Substitutions in an antibody Fv against endoribonuclease YbeY

The target was endoribonuclease YbeY from a candidate division WOR-3 bacterium.

Target sequence: MIKAMLPGRPLSQKLLKPTKKKVKVNIFGIKNGKLKKEITKLINQILKKEKIKTKELNLIICDDEFIKKLNRKFLKRNYPTDVLAFNFDKDFLGEIYVSKDQALKQAKEDKVKYTYRLKYLILHGLFHLLSYSHSEMERLIVKYL

Starting Fv, numbered sequentially along each chain: VH: EVQLVESGGGLVQPGGSLRLSCAASGLTFSSQFMRWVRQAPGKGLEWVSLITNSGVTDYADSVKGRFIISRHNSKNILYLQMNSLRAEDTAVYFCARLKGAFGNDVWGQGTAVTVSA VL: DIQLTQSPSFLSASVGDRVTITCRASQGDLYFSAWYQQKPGRAPKLLIYAADKLDSGVPSRFSGSGSGTVFTLTISSLQPEDFATYYCQQDYGFIATFGQGTKLEIK

Co-folded model of the target and the binder:
């Protein structure tokens, strides 16, 4: 049984040092402080495991109207999308834009909490920035949530 | 170590043309969003143009159709081609790096353009 | 089409004073606010980014606050080197809009 082999992990206290630098996550469009802290912790957990050396990441929660404007301007697409991600300098990973309207719509359709679907879309953008395949993204997102 | 240096400013008559250059060093230029920002004598800052790392451009209404922003990534140079110049285009022109939502964290020293008969 | 109104346009103050400069945007829950210091003949210098984050090397007497449509820059105890012009800026969809500036002079 794979669970029985886990006792062989004596390095947890050595490998899980809390002294690693945290990525600064600037979050816009969320008023709930507890939710912001949860999202920040989740992103830092993933970036630590992926050994990302970036210093800052911007996360923008916006509406369909705003993300449609970006989609039209930069991708020449005249419709909203649920998430957009932009890579920048190696000094930071980039920016993730998530539509709260799409998050709410998809949460209702899939019968899940809004905050779960919101985090799902945020991680989708994050894994896109990390250049993961779509099949890898879906499995990894559920694993971290 | 990151440096932006503008050049190509000068005196030009109305209706004339001028091309500004901005040489960049100490950064991965091809990944940057870059801006031109100008400042007329005794006035405030005015955004002029943007170019993304993928080559998408945008312009202030006051210069749209007359100015062309471009980049040469292998040479680390940003350009601003200014056509049909008017007296109100007289300004110091700065290039700047846009670092996402972090604002303009690196600026050049500026190059002066004077449009006068 | 963002408009930024900066107040006051002119401020006279003494070394040691606390000053506050306010910037009001015409719209936008989704923007990034920045503050710049500019001295005559020089390029602007970034002070505050993302509304309340201090740029590296900027003295701690500078602070930013606010979100949405109203932002402030506060200097808690003016020093002689702080007399300059200050600009607020907002990014919206990577389009920059600047306030008209606040000239801060020694009294």

All structures and binding outcomes here were computed predictions, and none was measured experimentally.

The first mutant, VL F94M, replaced a CDR-L3 ring that rested against target Phe74. It ranked far worse than the parent sequence and was discarded. The complex could no longer be modelled reliably, suggesting that flexible methionine was a poor substitute for a flat ring among the target's aromatic residues.

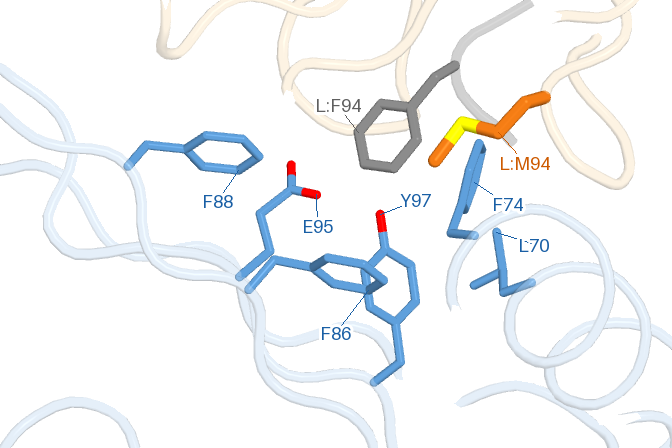
VL F94M near target Phe74, Phe86 and Phe88, with the old side chain gray, the new one orange and target residues blue. These views use one predicted model apiece and draw its polar contacts as dashes; the text follows the consensus of the predictions, so the two can differ.

VH F33W enlarged a CDR-H1 residue that lay against target Phe86 and Phe88. The ranking was essentially unchanged, so phenylalanine stayed. Tryptophan kept those contacts and reached target Phe74 as well; the site apparently accommodated a larger ring without rewarding it.

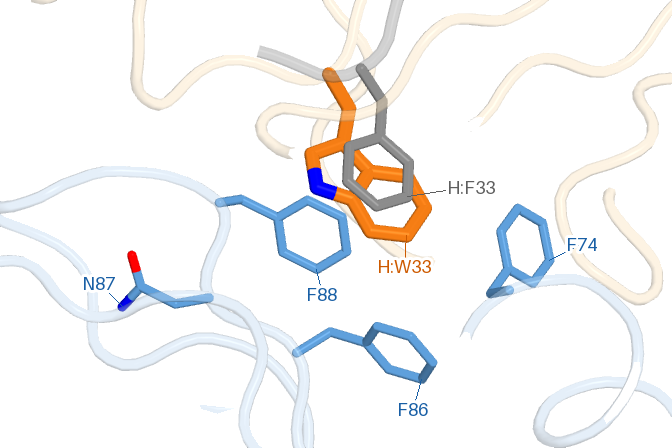
VH F33W beside target Phe74, Phe86 and Phe88.

VL G93K added a side chain in CDR-L3, where glycine only grazed target Phe66, Leu70, Lys73 and Phe74. The substitution was computed to be unfavorable and was dropped. The new lysine lay against target Lys69, and repulsion between their positive charges probably outweighed the added packing.

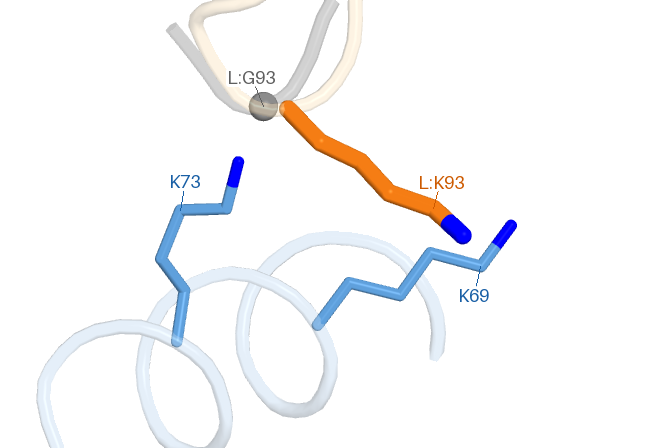
VL G93K near target Lys69 and Lys73, with the old binder superimposed on the new pose.

VL F94V returned to the ring that contacted target Phe74. This mutant was expected to reduce affinity sharply and was set aside. No dependable binding mode emerged. Valine, like methionine, is hydrophobic, so the position seemed to need phenylalanine's size and shape as well.

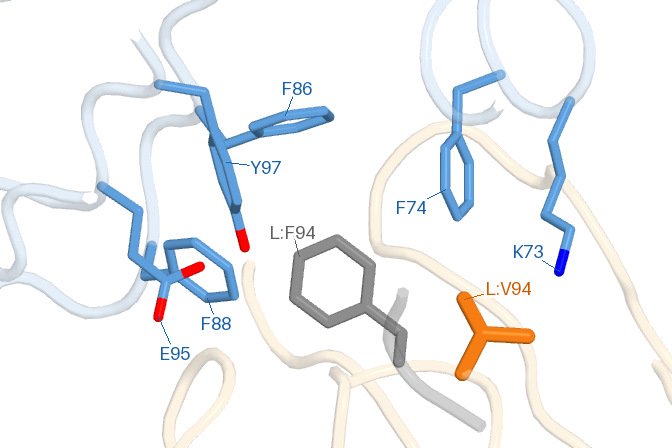
VL F94V superimposed on the earlier design's pose, near target Phe74, Phe86 and Tyr97.

VH N53Q/VL F32W altered a CDR-H2 hydrogen bond donor to the backbone of target Asn87 and a CDR-L1 ring on target Ile60. The pair ranked about level with the parent sequence and was not kept. Glutamine preserved the bond and touched target Leu6, tryptophan added target Phe66 to Ile60, and VL Phe94 reached target Tyr97. These extra contacts brought no evident net benefit.

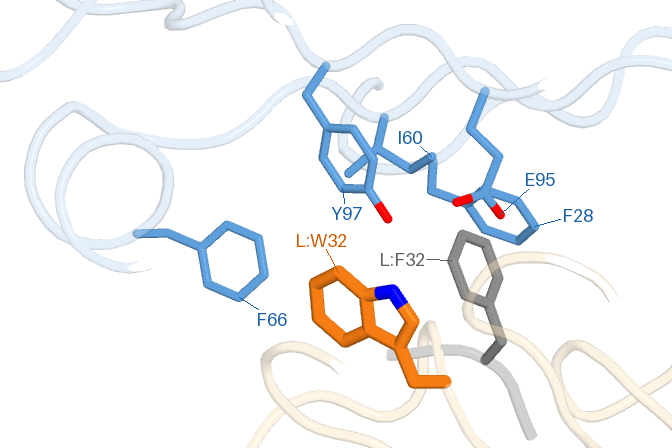
VL F32W near target Phe28, Ile60 and Phe66.

VH K99T shortened a CDR-H3 side chain that lay against target Phe92. It was computed to be strongly unfavorable, and lysine was retained. Threonine hardly reached the ring, and VL Tyr49 lost its hydrogen bond to target Lys24. Lysine's long, positively charged side chain probably suited the aromatic surface better.

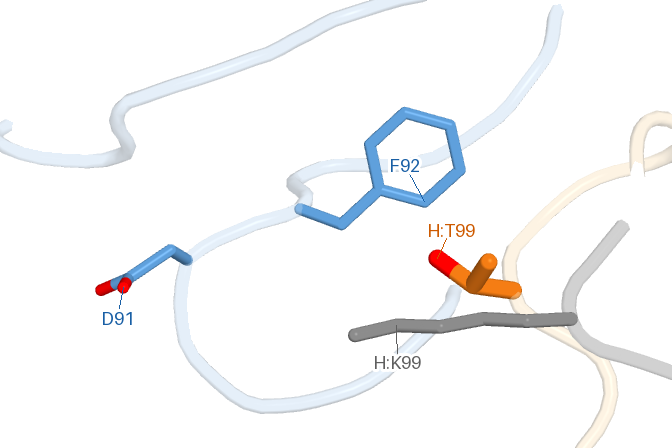
VH K99T beside target Asp91 and Phe92.

VH D58K reversed the charge of a CDR-H2 residue that formed a salt bridge with target Lys73. The mutant ranked far worse and was abandoned. Its placement on the target became uncertain, plausibly because an attractive pair had become two repelling lysines.

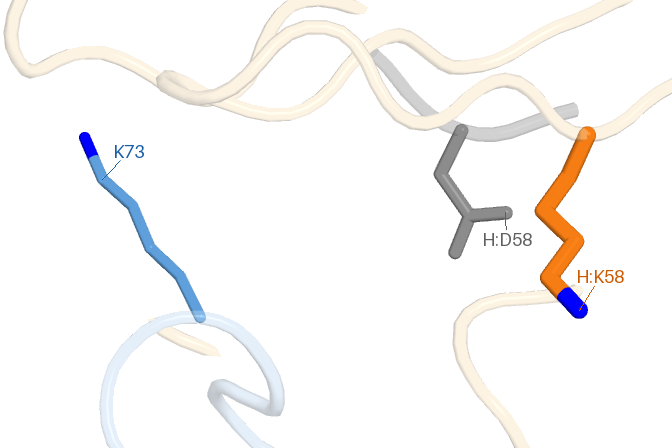
VH D58K near target Lys73.

VH R97L/VL F94R replaced both the CDR-H3 arginine that paired with target Asp89 and the ring on target Phe74. Together they were expected to reduce affinity greatly, and neither was adopted. The model found no convincing complex. Losing the salt bridge or putting a charge among aromatic rings could each have been responsible.

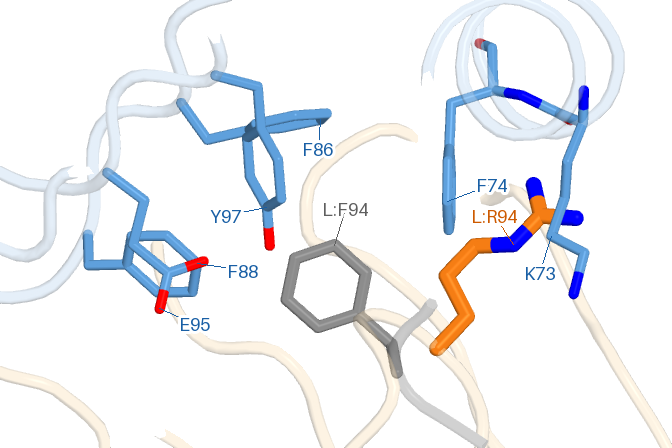
VL F94R superimposed on the earlier design's pose, near target Lys73, Phe74 and Phe86.

VH K99H put a ring in place of the lysine on target Phe92. It ranked worse, leaving the parent sequence in place. Histidine still contacted Phe92, but the Fv shifted: VH Ala101 met target Phe28, VL Asp29 approached the likewise negative target Asp63, and VL Tyr49 lost its bond to target Lys24. Since histidine and threonine are both shorter and largely uncharged, lysine's reach or charge probably mattered.

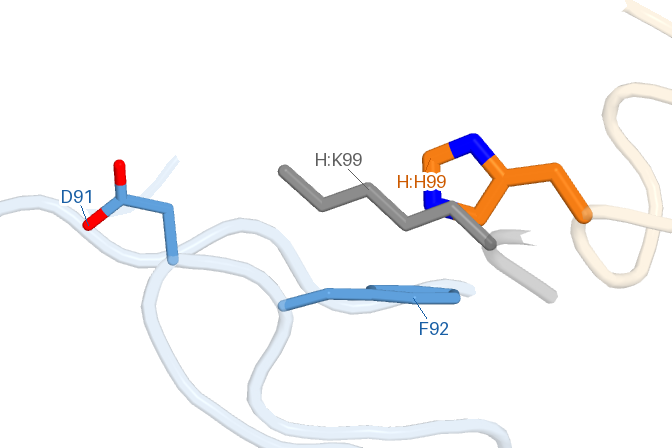
VH K99H beside target Asp91 and Phe92.

VH Q32H/VL F32Y changed a CDR-H1 glutamine that brushed target Asp89 and the ring on target Ile60. The combination was computed to be unfavorable and was rejected. Both new residues made much the same contacts as the old ones, which left the decline unexplained.

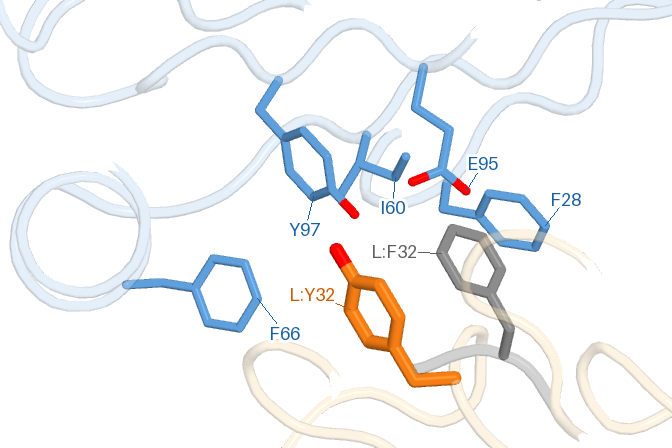
VL F32Y near target Phe28, Ile60 and Phe66.

VL I95A trimmed a CDR-L3 residue in marginal contact with target Lys73. The effect was computed to be roughly neutral, and isoleucine stayed. Alanine was similarly peripheral. VH Ala101 gained target Phe28, VL Phe32 gained target Tyr97, and the VL Gly93 backbone bonded to target Lys73. The bond from VL Tyr49 to target Lys24 disappeared again, so its loss alone was unlikely to explain the VH Lys99 results.

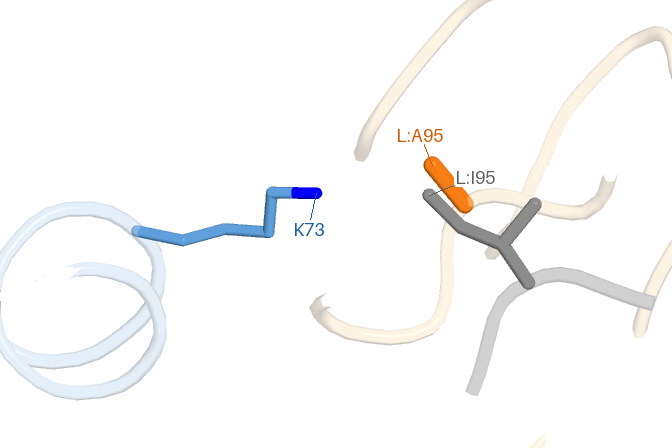
VL I95A near target Lys73.

VH F102N/VL L30Y replaced a CDR-H3 ring lying on target Asn58 and a CDR-L1 leucine with no consistent target contact. This mutant ranked better and became the parent sequence. Asparagine hydrogen-bonded to target Glu56 and Asn58, VH Ala101 settled against target Phe28, and the tyrosine still lacked a stable contact. An amide plausibly suited this polar stretch of strand better than a ring, although neither substitution was tested alone.

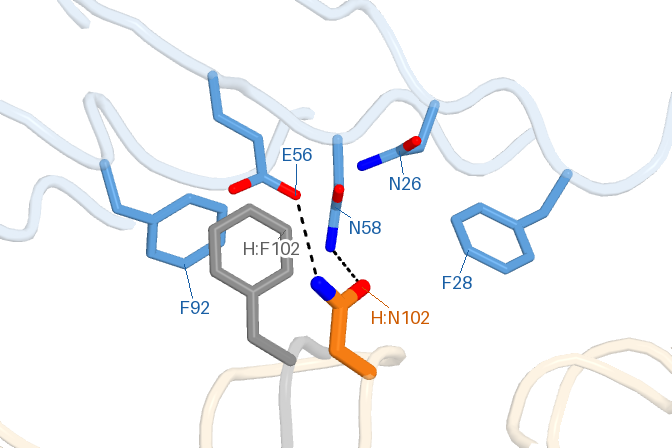
VH F102N near target Glu56 and Asn58.

VL G93L revisited the glycine, which now skimmed target Phe66, Lys69, Leu70 and Lys73. It was expected to enhance affinity and was carried forward. Leucine nestled against target Phe66, Lys69 and Leu70, probably filling space on the helix without the repulsion that lysine had brought. VL Tyr30 now touched target Cys62 and hydrogen-bonded to the backbone and side chain of target Asp63. In exchange, VL Tyr31, Phe32 and Tyr92 lost packing against target Gly29, Phe66 and Lys69, respectively.

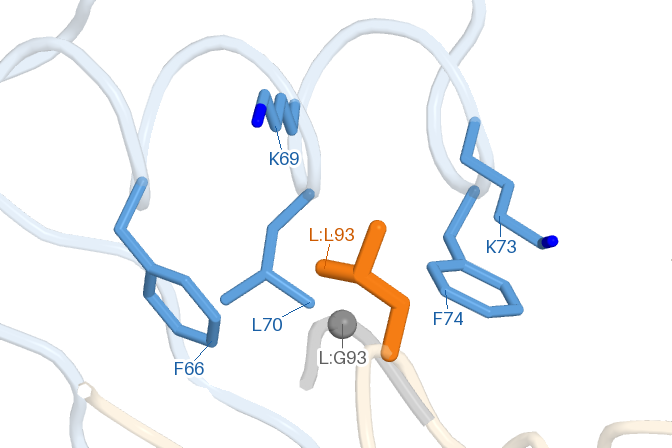
VL G93L beside target Phe66, Lys69 and Leu70.

VH A101S added a hydroxyl to a CDR-H3 residue that touched target Phe28 and bonded through its backbone to target Glu95. The substitution was computed to be favorable and was kept. Serine preserved the backbone bond and added hydrogen bonds to target Glu95 and Tyr97, which probably more than repaid the lost Phe28 contact.

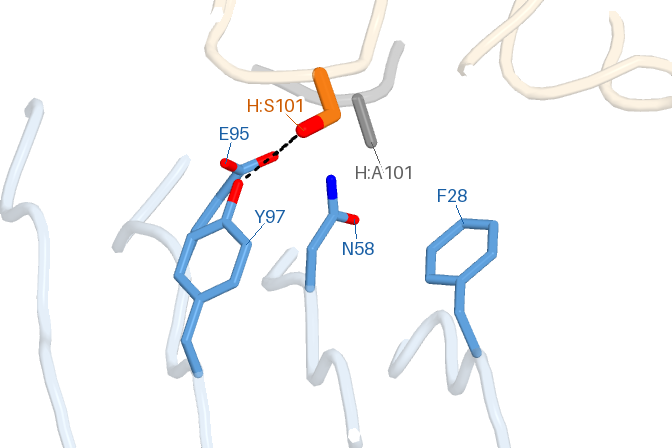
VH A101S near target Phe28, Glu95 and Tyr97.

That mutant was the best design overall, carrying VH A101S/F102N and VL L30Y/G93L. It ranked far better than the starting Fv, and its interface was predicted with confidence.

Final sequence: VH: EVQLVESGGGLVQPGGSLRLSCAASGLTFSSQFMRWVRQAPGKGLEWVSLITNSGVTDYADSVKGRFIISRHNSKNILYLQMNSLRAEDTAVYFCARLKGSNGNDVWGQGTAVTVSA VL: DIQLTQSPSFLSASVGDRVTITCRASQGDYYFSAWYQQKPGRAPKLLIYAADKLDSGVPSRFSGSGSGTVFTLTISSLQPEDFATYYCQQDYLFIATFGQGTKLEIK

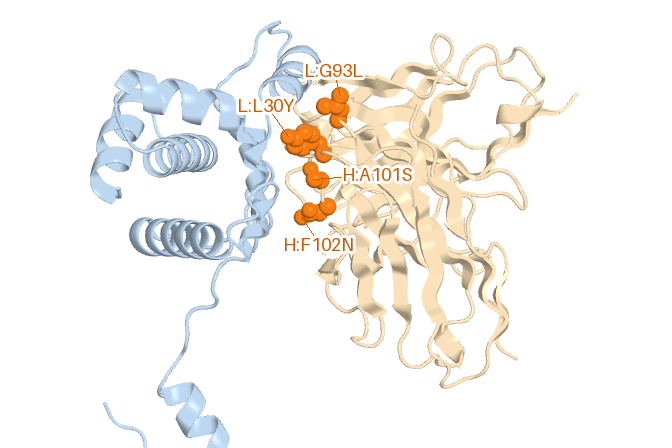
The whole final complex, with the target pale blue, the Fv pale orange and side chains that differ from the start as orange spheres.

Overall, the predictions favored aromatic packing supported by complementary charges. Target Phe74, Phe86 and Phe88 called for rings: phenylalanine at VL 94, and phenylalanine or tryptophan at VH 33. VH Asp58 paired with target Lys73, and VH Arg97, never varied alone, paired with target Asp89. VH 99 favored lysine, which lay on target Phe92 and, in the final model, also formed a salt bridge with target Glu56.

The target helix bearing Phe66 and Leu70 favored an uncharged hydrophobic residue at VL 93, with VL Tyr30 nearby on target Asp63 and VL Phe32 on target Phe28 and Ile60. The polar strand residues appeared to suit small hydrogen-bonding side chains: VH Ser101 for target Glu95 and Tyr97, and VH Asn102 for target Asn58. The predictions argued against placing lysine near target Lys69 or Lys73, removing the ring at VL 94, or shortening VH Lys99.